# Minibinder designs against a DUF2384 domain protein

The target was a DUF2384 domain-containing protein from Persicirhabdus sediminis.

Target sequence: MSSATLQQGLAFTLVENIKQKLACTDQEMASALGISLSTYARLKRTPNSSISQISSEKIYRILSAINTAYQTFDSEEDAELWLKYPSAELAGIPAHILLHEPGTTKVIQELRKIQQGVFA

Starting binder: MRERERRLEEAARIAEERLEEIRRRYREYPGDDREFLRELAEEALDLYRFISEILPSIDEEDPFYEEFRRLLNKIMAILIRLLFA

Here is the predicted structure of the unmutated complex.
Amino acid sequence: MSSATLQQGLAFTLVENIKQKLACTDQEMASALGISLSTYARLKRTPNSSISQISSEKIYRILSAINTAYQTFDSEEDAELWLKYPSAELAGIPAHILLHEPGTTKVIQELRKIQQGVFA
Amino acid sequence: MRERERRLEEAARIAEERLEEIRRRYREYPGDDREFLRELAEEALDLYRFISEILPSIDEEDPFYEEFRRLLNKIMAILIRLLFA
Repeated sequence: MSSATLQQGLAFTLVENIKQKLACTDQEMASALGISLSTYARLKRTPNSSISQISSEKIYRILSAINTAYQTFDSEEDAELWLKYPSAELAGIPAHILLHEPGTTKVIQELRKIQQGVFA
Repeated sequence: MRERERRLEEAARIAEERLEEIRRRYREYPGDDREFLRELAEEALDLYRFISEILPSIDEEDPFYEEFRRLLNKIMAILIRLLFA
């Protein structure tokens, strides 16, 4: 049961796509997944590797924030610029802040304010 | 007990139908409509949430636990394809 479940986890190549989209390092992505950098490196070099269910749920949260950014701006290009450029309101780069809670929630909340046109 | 199993069976059936509809719409997607993909991604996110809120109430030894975990993995796979297609 558990072995088959682990093999059905998220394909690692998809994780690499997220890393490249967010322009973060292997170390930052490994930390976001709750795994060591050495584990990340092993998964990266192993054909057909996948991540655990717990790591997959962390990715779900990250994807929710990215989708919210795509829904907020007129284009994906604008959303990605916002994610990668320092934000005074968040005191950092949203693409880095969204990798961990409570930063993920803060990024989503800031995007919702932008959607509603609420400016302090 | 039997009422609980009927509820889980129905939730699994609904989730499978929703996932297959998302997959079908993605297979039929002709390209060049990024907003269509984002709507599908939002539906996939909602479906993930629907199942993930049920899963903690299911014993790990229950066959439905394995079934719902498999569904979560499938939903995540299509979600990533939708967002980064």

Structures and outcomes alike were computed, with each effect judged from a model's rating of the interface and nothing measured in a lab.

Design 1. Swapping binder arginine 38 to leucine, in helix 2, made predicted binding weaker. The arginine had rested against target Tyr70 and formed a salt bridge with target Glu76. Leucine has no charge to pair with that glutamate, which may explain the loss, though the variant could not be placed on the target reliably. The starting binder remained the template.

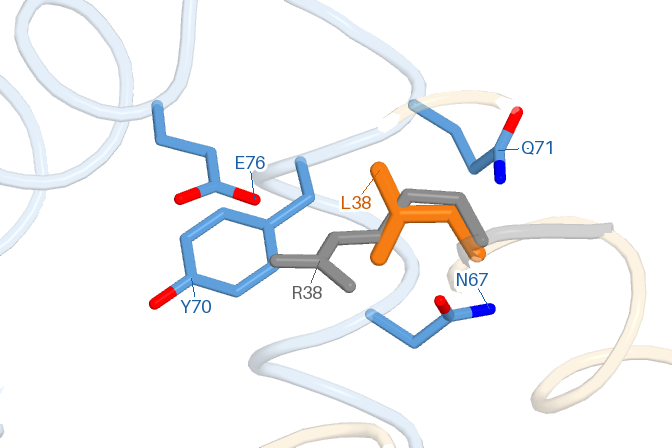
Arginine 38 (gray) to leucine (orange), laid onto the earlier pose, with target Asn67, Tyr70, Gln71 and Glu76 in blue. These views use one predicted model apiece and draw its polar contacts as dashes; some don't hold up in repeat predictions, and the text doesn't count them.

Design 2. Changing glutamate 42 to aspartate, also in helix 2, left predicted binding about the same. The glutamate had only grazed target Asn67 and Gln71, whereas the shorter acid hydrogen-bonded to both. Binder Arg69 also gained a hydrogen bond to the backbone of target Gln8. These additions brought no clear benefit, and the swap was dropped.

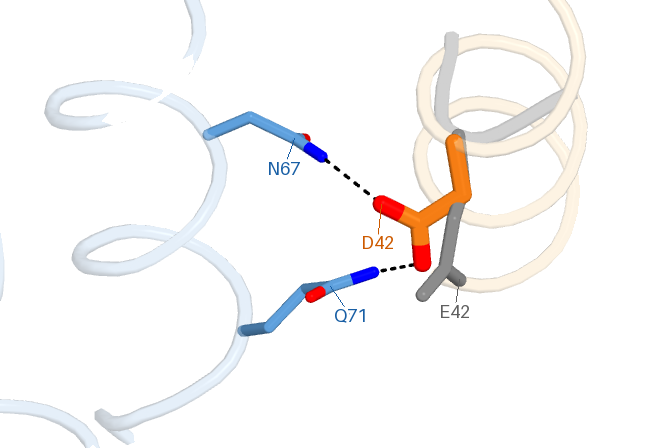
Glutamate 42 to aspartate, with target Asn67 and Gln71.

Design 3. The swap of glutamate 60 to arginine, in a binder loop, made little difference to the score. The glutamate had no lasting contact with the target, and the arginine just brushed target Gln7, while binder Arg69 picked up contacts with target Gln8. The position seemed too peripheral for its charge to matter much. The template was unchanged.

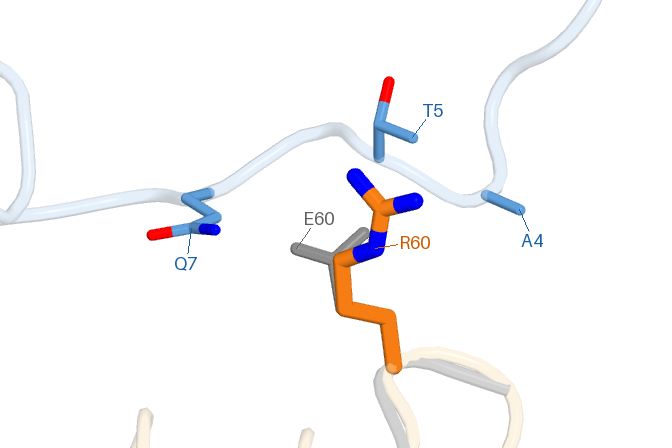
Glutamate 60 to arginine, with the old binder laid onto the new pose near target Ala4, Thr5 and Gln7.

Design 4. Lysine 74 to glutamate, in helix 3, was predicted to boost binding. Neither side chain kept contact with the target, although binder Arg49 gained a hydrogen bond to target Tyr60. The charge reversal may have acted indirectly, but the contacts did not show how. This design became the template.

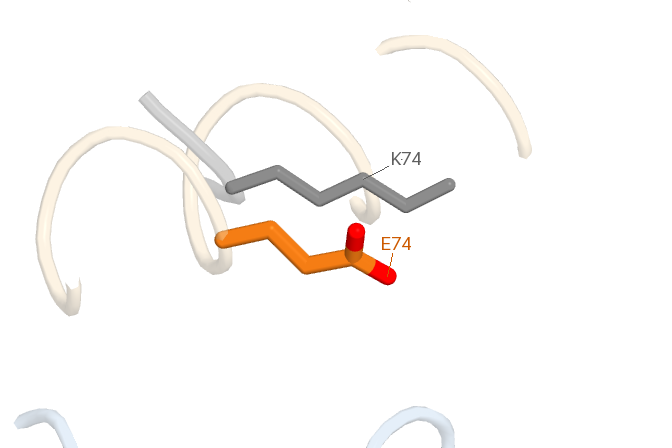
Lysine 74 to glutamate, with no target residue near enough to draw.

Design 5. Replacing methionine 76 with glutamate, in helix 3, was expected to reduce affinity. The methionine had lain against target Ile59, Tyr60 and Leu63. The binder moved, and the glutamate met target Leu14 and Asn17 and formed a salt bridge with target Lys21. Binder Arg34, Glu42 and Leu45 lost their respective contacts with target Glu76, Gln71 and Asn67. A charge was probably ill suited to the original nonpolar patch, and the swap was discarded.

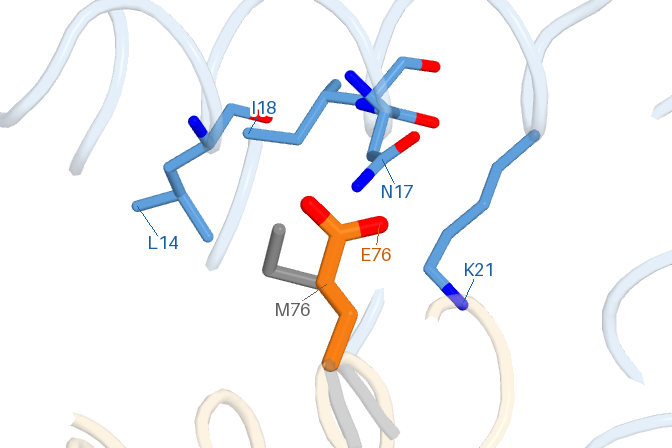
Methionine 76 to glutamate, with the old binder laid onto the new pose beside target Leu14, Asn17, Ile18 and Lys21.

Design 6. With methionine 76 changed to threonine, predicted binding was far stronger. The binder settled differently, and the threonine nestled against target Leu10 and Leu14 in place of Ile59, Tyr60 and Leu63. A small, uncharged side chain with a methyl group may have let helix 3 fit better against those two leucines. The gain came even though binder Arg34 lost its salt bridge to target Glu76, and binder Leu79 and Phe84 parted from target Leu63 and Ile66, respectively. The new template carried Glu74 and Thr76.

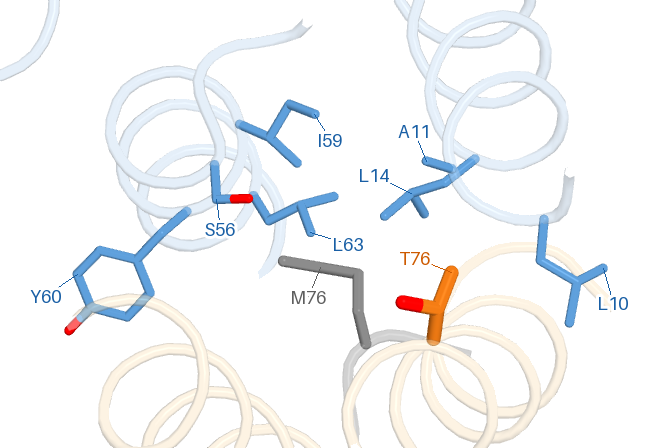
Methionine 76 to threonine, with target residues including Leu10, Leu14, Ile59, Tyr60 and Leu63.

Design 7. On this template, glutamate 42 to aspartate was far inferior by the score. The glutamate had hydrogen-bonded to target Asn67. Aspartate bonded to both Asn67 and Gln71, and the binder shifted, restoring the salt bridge from its Arg34 to target Glu76 and adding contacts with target Ser64 and Gly9. The contacts alone did not explain the loss. Since the same swap had been neutral in design 2, the shorter acid may have pulled the binder out of the arrangement reached with Thr76. Glu42 stayed.

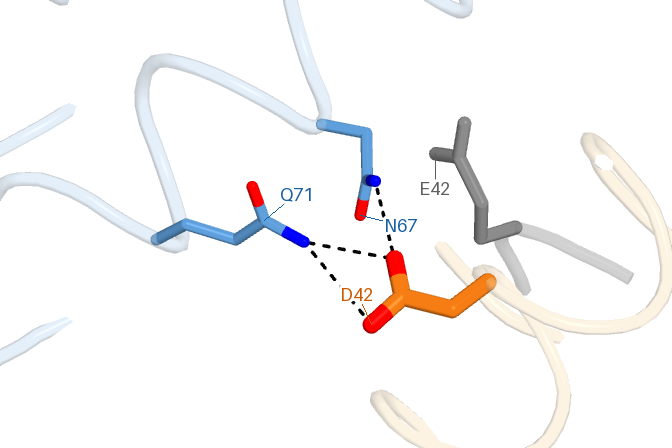
Glutamate 42 to aspartate in the Thr76 template, with target Asn67 and Gln71.

Design 8. Swapping asparagine 73 to lysine, in helix 3, was predicted to diminish binding sharply. The asparagine had hydrogen-bonded to the backbone of target Gln7, while the lysine found no stable partner. The binder repositioned, bringing its Tyr48 to target Leu10 and its Leu72 to target Gly9. A long, charged chain apparently could not replace a compact amide so close to the target backbone. The swap was not kept.

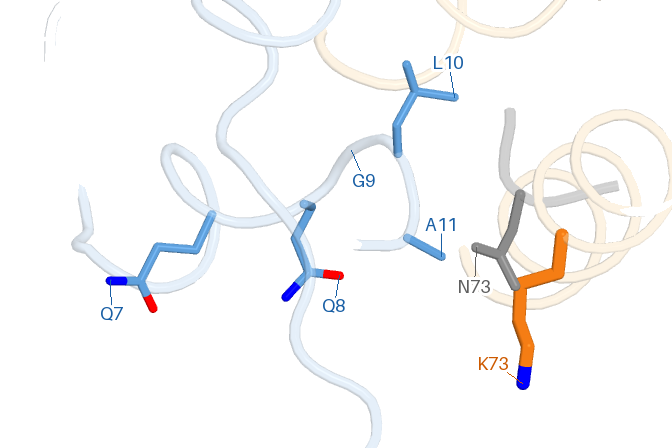
Asparagine 73 to lysine, with target residues Gln7 through Ala11.

Design 9. Asparagine 73 to tyrosine likewise gave much weaker predicted binding. No dependable placement emerged, so what became of the bond to target Gln7 was unknown. Together with the lysine result, this suggested that the site disfavored large side chains, whether charged or aromatic. The template kept Asn73.

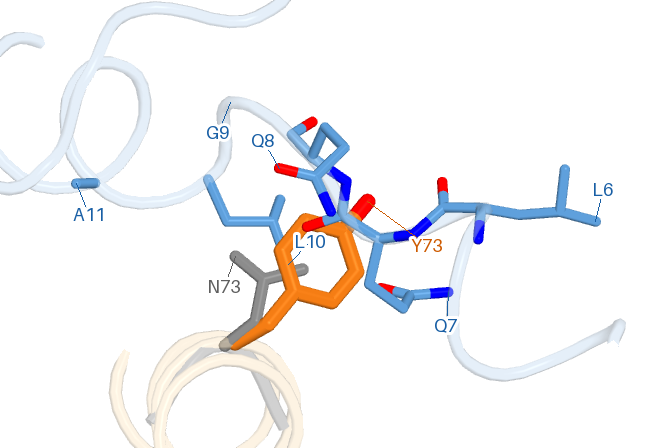
Asparagine 73 to tyrosine, laid onto the earlier pose beside target residues Leu6 through Ala11.

Design 10. Changing arginine 69 to asparagine, in helix 3, was expected to reduce affinity. The arginine had made no consistent contact, while the asparagine leaned on target Gly9 in an altered pose. Helix 2 gained contacts with target Gln53, Ser56 and Ser64, but binder Phe84 came away from target Leu63. Losing that nonpolar contact may have outweighed the additions. Arg69 was retained.

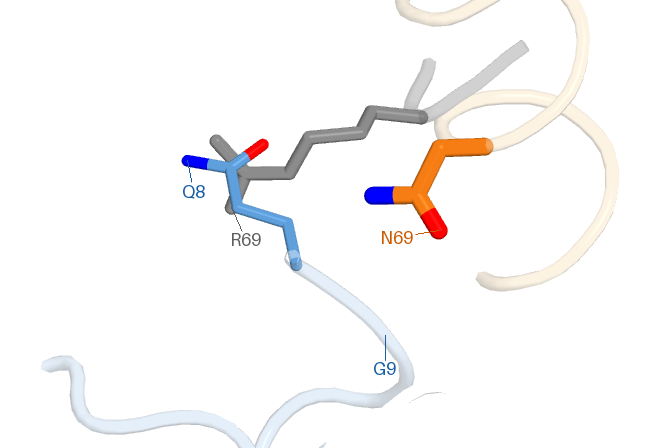
Arginine 69 to asparagine, with target Gln8 and Gly9.

Design 11. Alanine 77 to proline, in helix 3, was inferior by the score. The alanine had lightly touched target Leu10. The proline instead lay against target Lys21, Tyr70 and Glu76, and the displaced binder brought its Tyr48 and Ser52 to target Thr13. Proline lacks the backbone NH that a helix uses for hydrogen bonding, so it may have distorted helix 3. The swap was set aside.

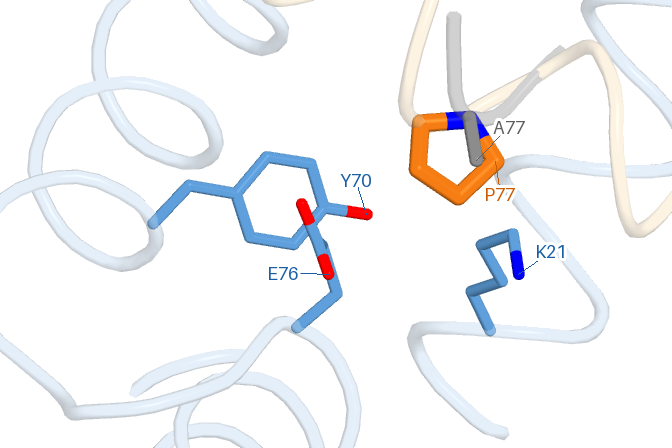
Alanine 77 to proline, with the old binder laid onto the new pose near target Lys21, Tyr70 and Glu76.

Design 12. Predicted binding was weaker after swapping tyrosine 48 to leucine in helix 2. The ring had covered target Ser56, Ile59 and Tyr60, whereas leucine reached only target Leu10 as the binder moved. Binder Arg34 met target Asp74 and binder Arg49 paired with target Glu57, but binder Glu53 also came close to that same negative charge. Both the lost ring and the repulsion could have contributed. The template stood.

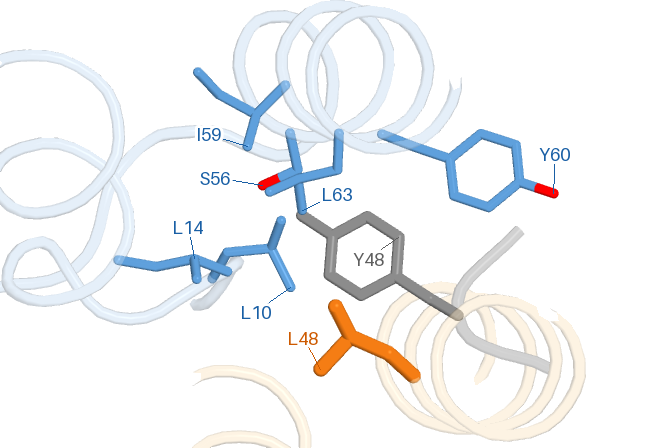
Tyrosine 48 to leucine, with target residues including Leu10, Ser56, Ile59 and Tyr60.

Design 13. Phenylalanine 84 to threonine, near the end of helix 3, was predicted to diminish binding. The phenylalanine had been surrounded by target Leu14, Asn17, Ile18, Lys21 and Leu63. In a changed pose, threonine touched target Leu63 and Ser64 and hydrogen-bonded to Asn67, while binder Tyr48 moved to target Thr13 and Leu14. The small polar residue probably could not fill the largely nonpolar site that the ring had occupied. Phe84 was kept.

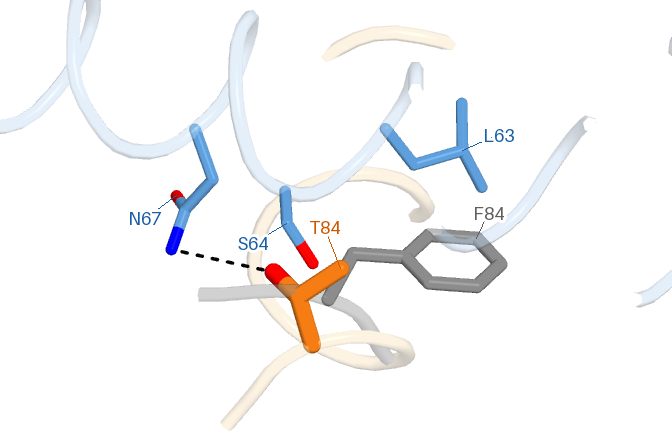
Phenylalanine 84 to threonine, with the old binder laid onto the new pose beside target Leu63, Ser64 and Asn67.

Design 14. Swapping glutamate 53 to arginine, in helix 2, was expected to enhance affinity. The glutamate had no regular partner on the target, but the arginine formed a salt bridge with target Glu57. As the binder adjusted, its Arg49 also paired with Glu57, and its Arg69 came to rest on target Gln7. Positive charge evidently suited the area facing this acid, in keeping with the possible repulsion in design 12. This design became the template, carrying Arg53, Glu74 and Thr76.

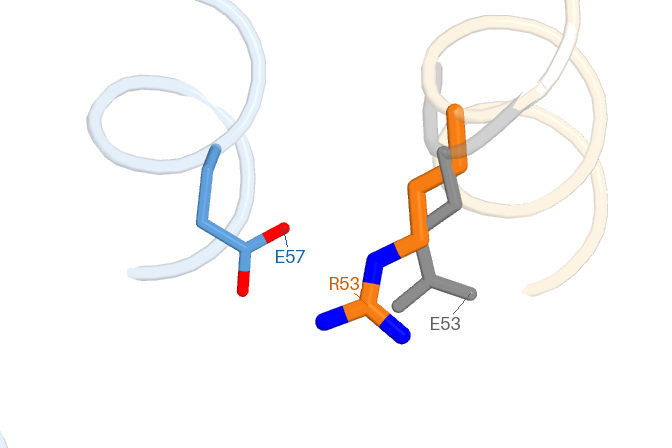
Glutamate 53 to arginine, with target Glu57.

Design 15. Tyrosine 48 to phenylalanine left predicted binding essentially unchanged. The ring stayed against target Ser56 and Tyr60, though it no longer reached Ile59, and binder Arg69 slipped off target Gln7. Set beside the leucine result, this suggested that the aromatic ring mattered more than its hydroxyl. The template kept its tyrosine.

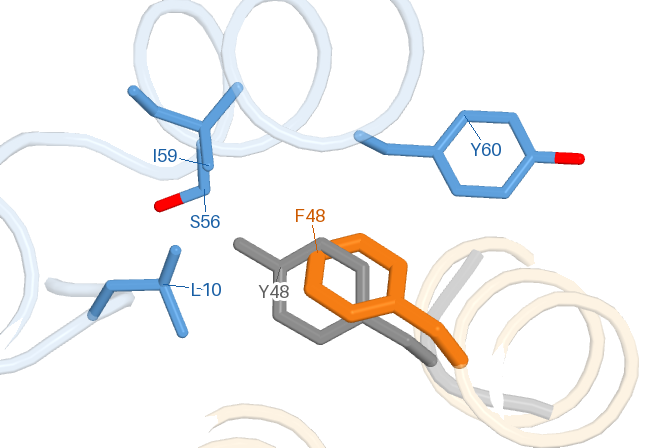
Tyrosine 48 to phenylalanine, with target Leu10, Ser56, Ile59 and Tyr60.

Design 16. Tried on the Arg53 template, asparagine 73 to lysine was far inferior by the score. Here the asparagine had been tucked against target Leu6 and Leu10, and the lysine again held no contact. Although the asparagine's partners had changed since design 8, this stretch of the target still seemed to favor a compact, neutral residue. The swap was rejected.

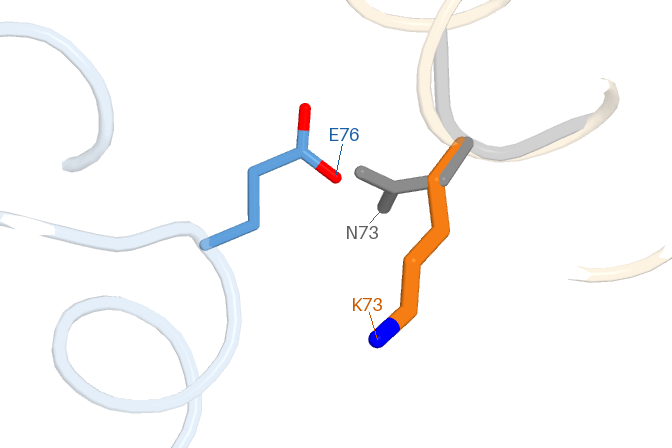
Asparagine 73 to lysine, with the old binder laid onto the new pose and target Glu76 drawn.

Design 17. Changing leucine 83 to histidine, in helix 3, gave weaker predicted binding. The leucine had sat against target Leu63 and Asn67. The binder adopted a different pose altogether, with the histidine beside target Leu6 and Tyr60. The more polar ring was probably a poor match for Leu63, and the template kept Leu83.

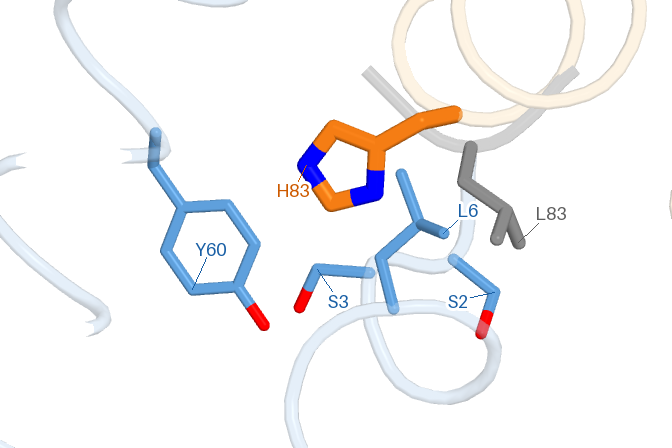
Leucine 83 to histidine, with the old binder laid onto the new pose near target Ser2, Ser3, Leu6 and Tyr60.

Design 14 was the best overall, combining lysine 74 to glutamate, methionine 76 to threonine and glutamate 53 to arginine. Its interface was modelled with confidence, and its predicted binding was far stronger than the starting binder's.

Final binder: MRERERRLEEAARIAEERLEEIRRRYREYPGDDREFLRELAEEALDLYRFISRILPSIDEEDPFYEEFRRLLNEITAILIRLLFA

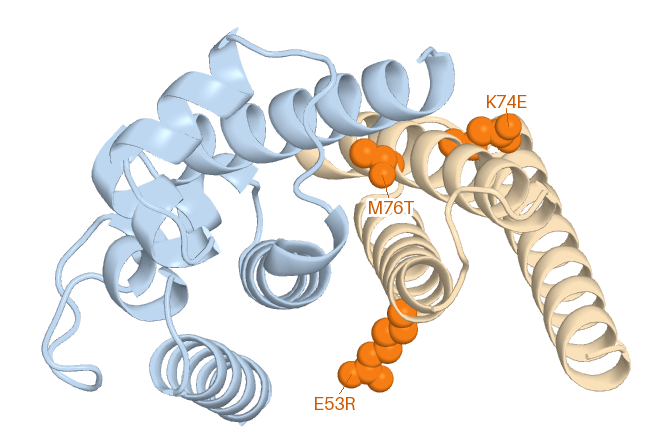
The final complex, with the target in pale blue, the binder in pale orange and the side chains that differ from the start as orange spheres.

On binder helix 3, the predictions favored a close fit to the target's nonpolar surface. That meant compact, uncharged residues at 73 and 76, with Asn73 against target Leu6 and Leu10 and Thr76 against target Leu10 and Leu14. It also meant large nonpolar residues at 83 and 84, with Leu83 on target Leu63 and Asn67 and Phe84 among target Leu14, Ile18 and Leu63. Glutamate was preferred to lysine at 74, although it lay outside the interface.

On binder helix 2, they favored an aromatic ring at 48 against target Ser56 and Tyr60, and positive charge facing the target's acids: Arg38 for Glu76, and Arg53, joined by Arg49, for Glu57. Once Thr76 was present, the full length of glutamate was preferred at 42, opposite target Asn67 and Gln71. Binder Arg34, Leu45 and Ile80 also contributed contacts but were never varied.

The predictions argued against long or bulky side chains at binder position 73, an acid at 76, proline at 77, polar replacements at 83 and 84, and trading Arg69 for asparagine. Extra hydrogen bonds or salt bridges were no guarantee of improvement, since several designs gained them while shifting on the target and were predicted to bind more weakly.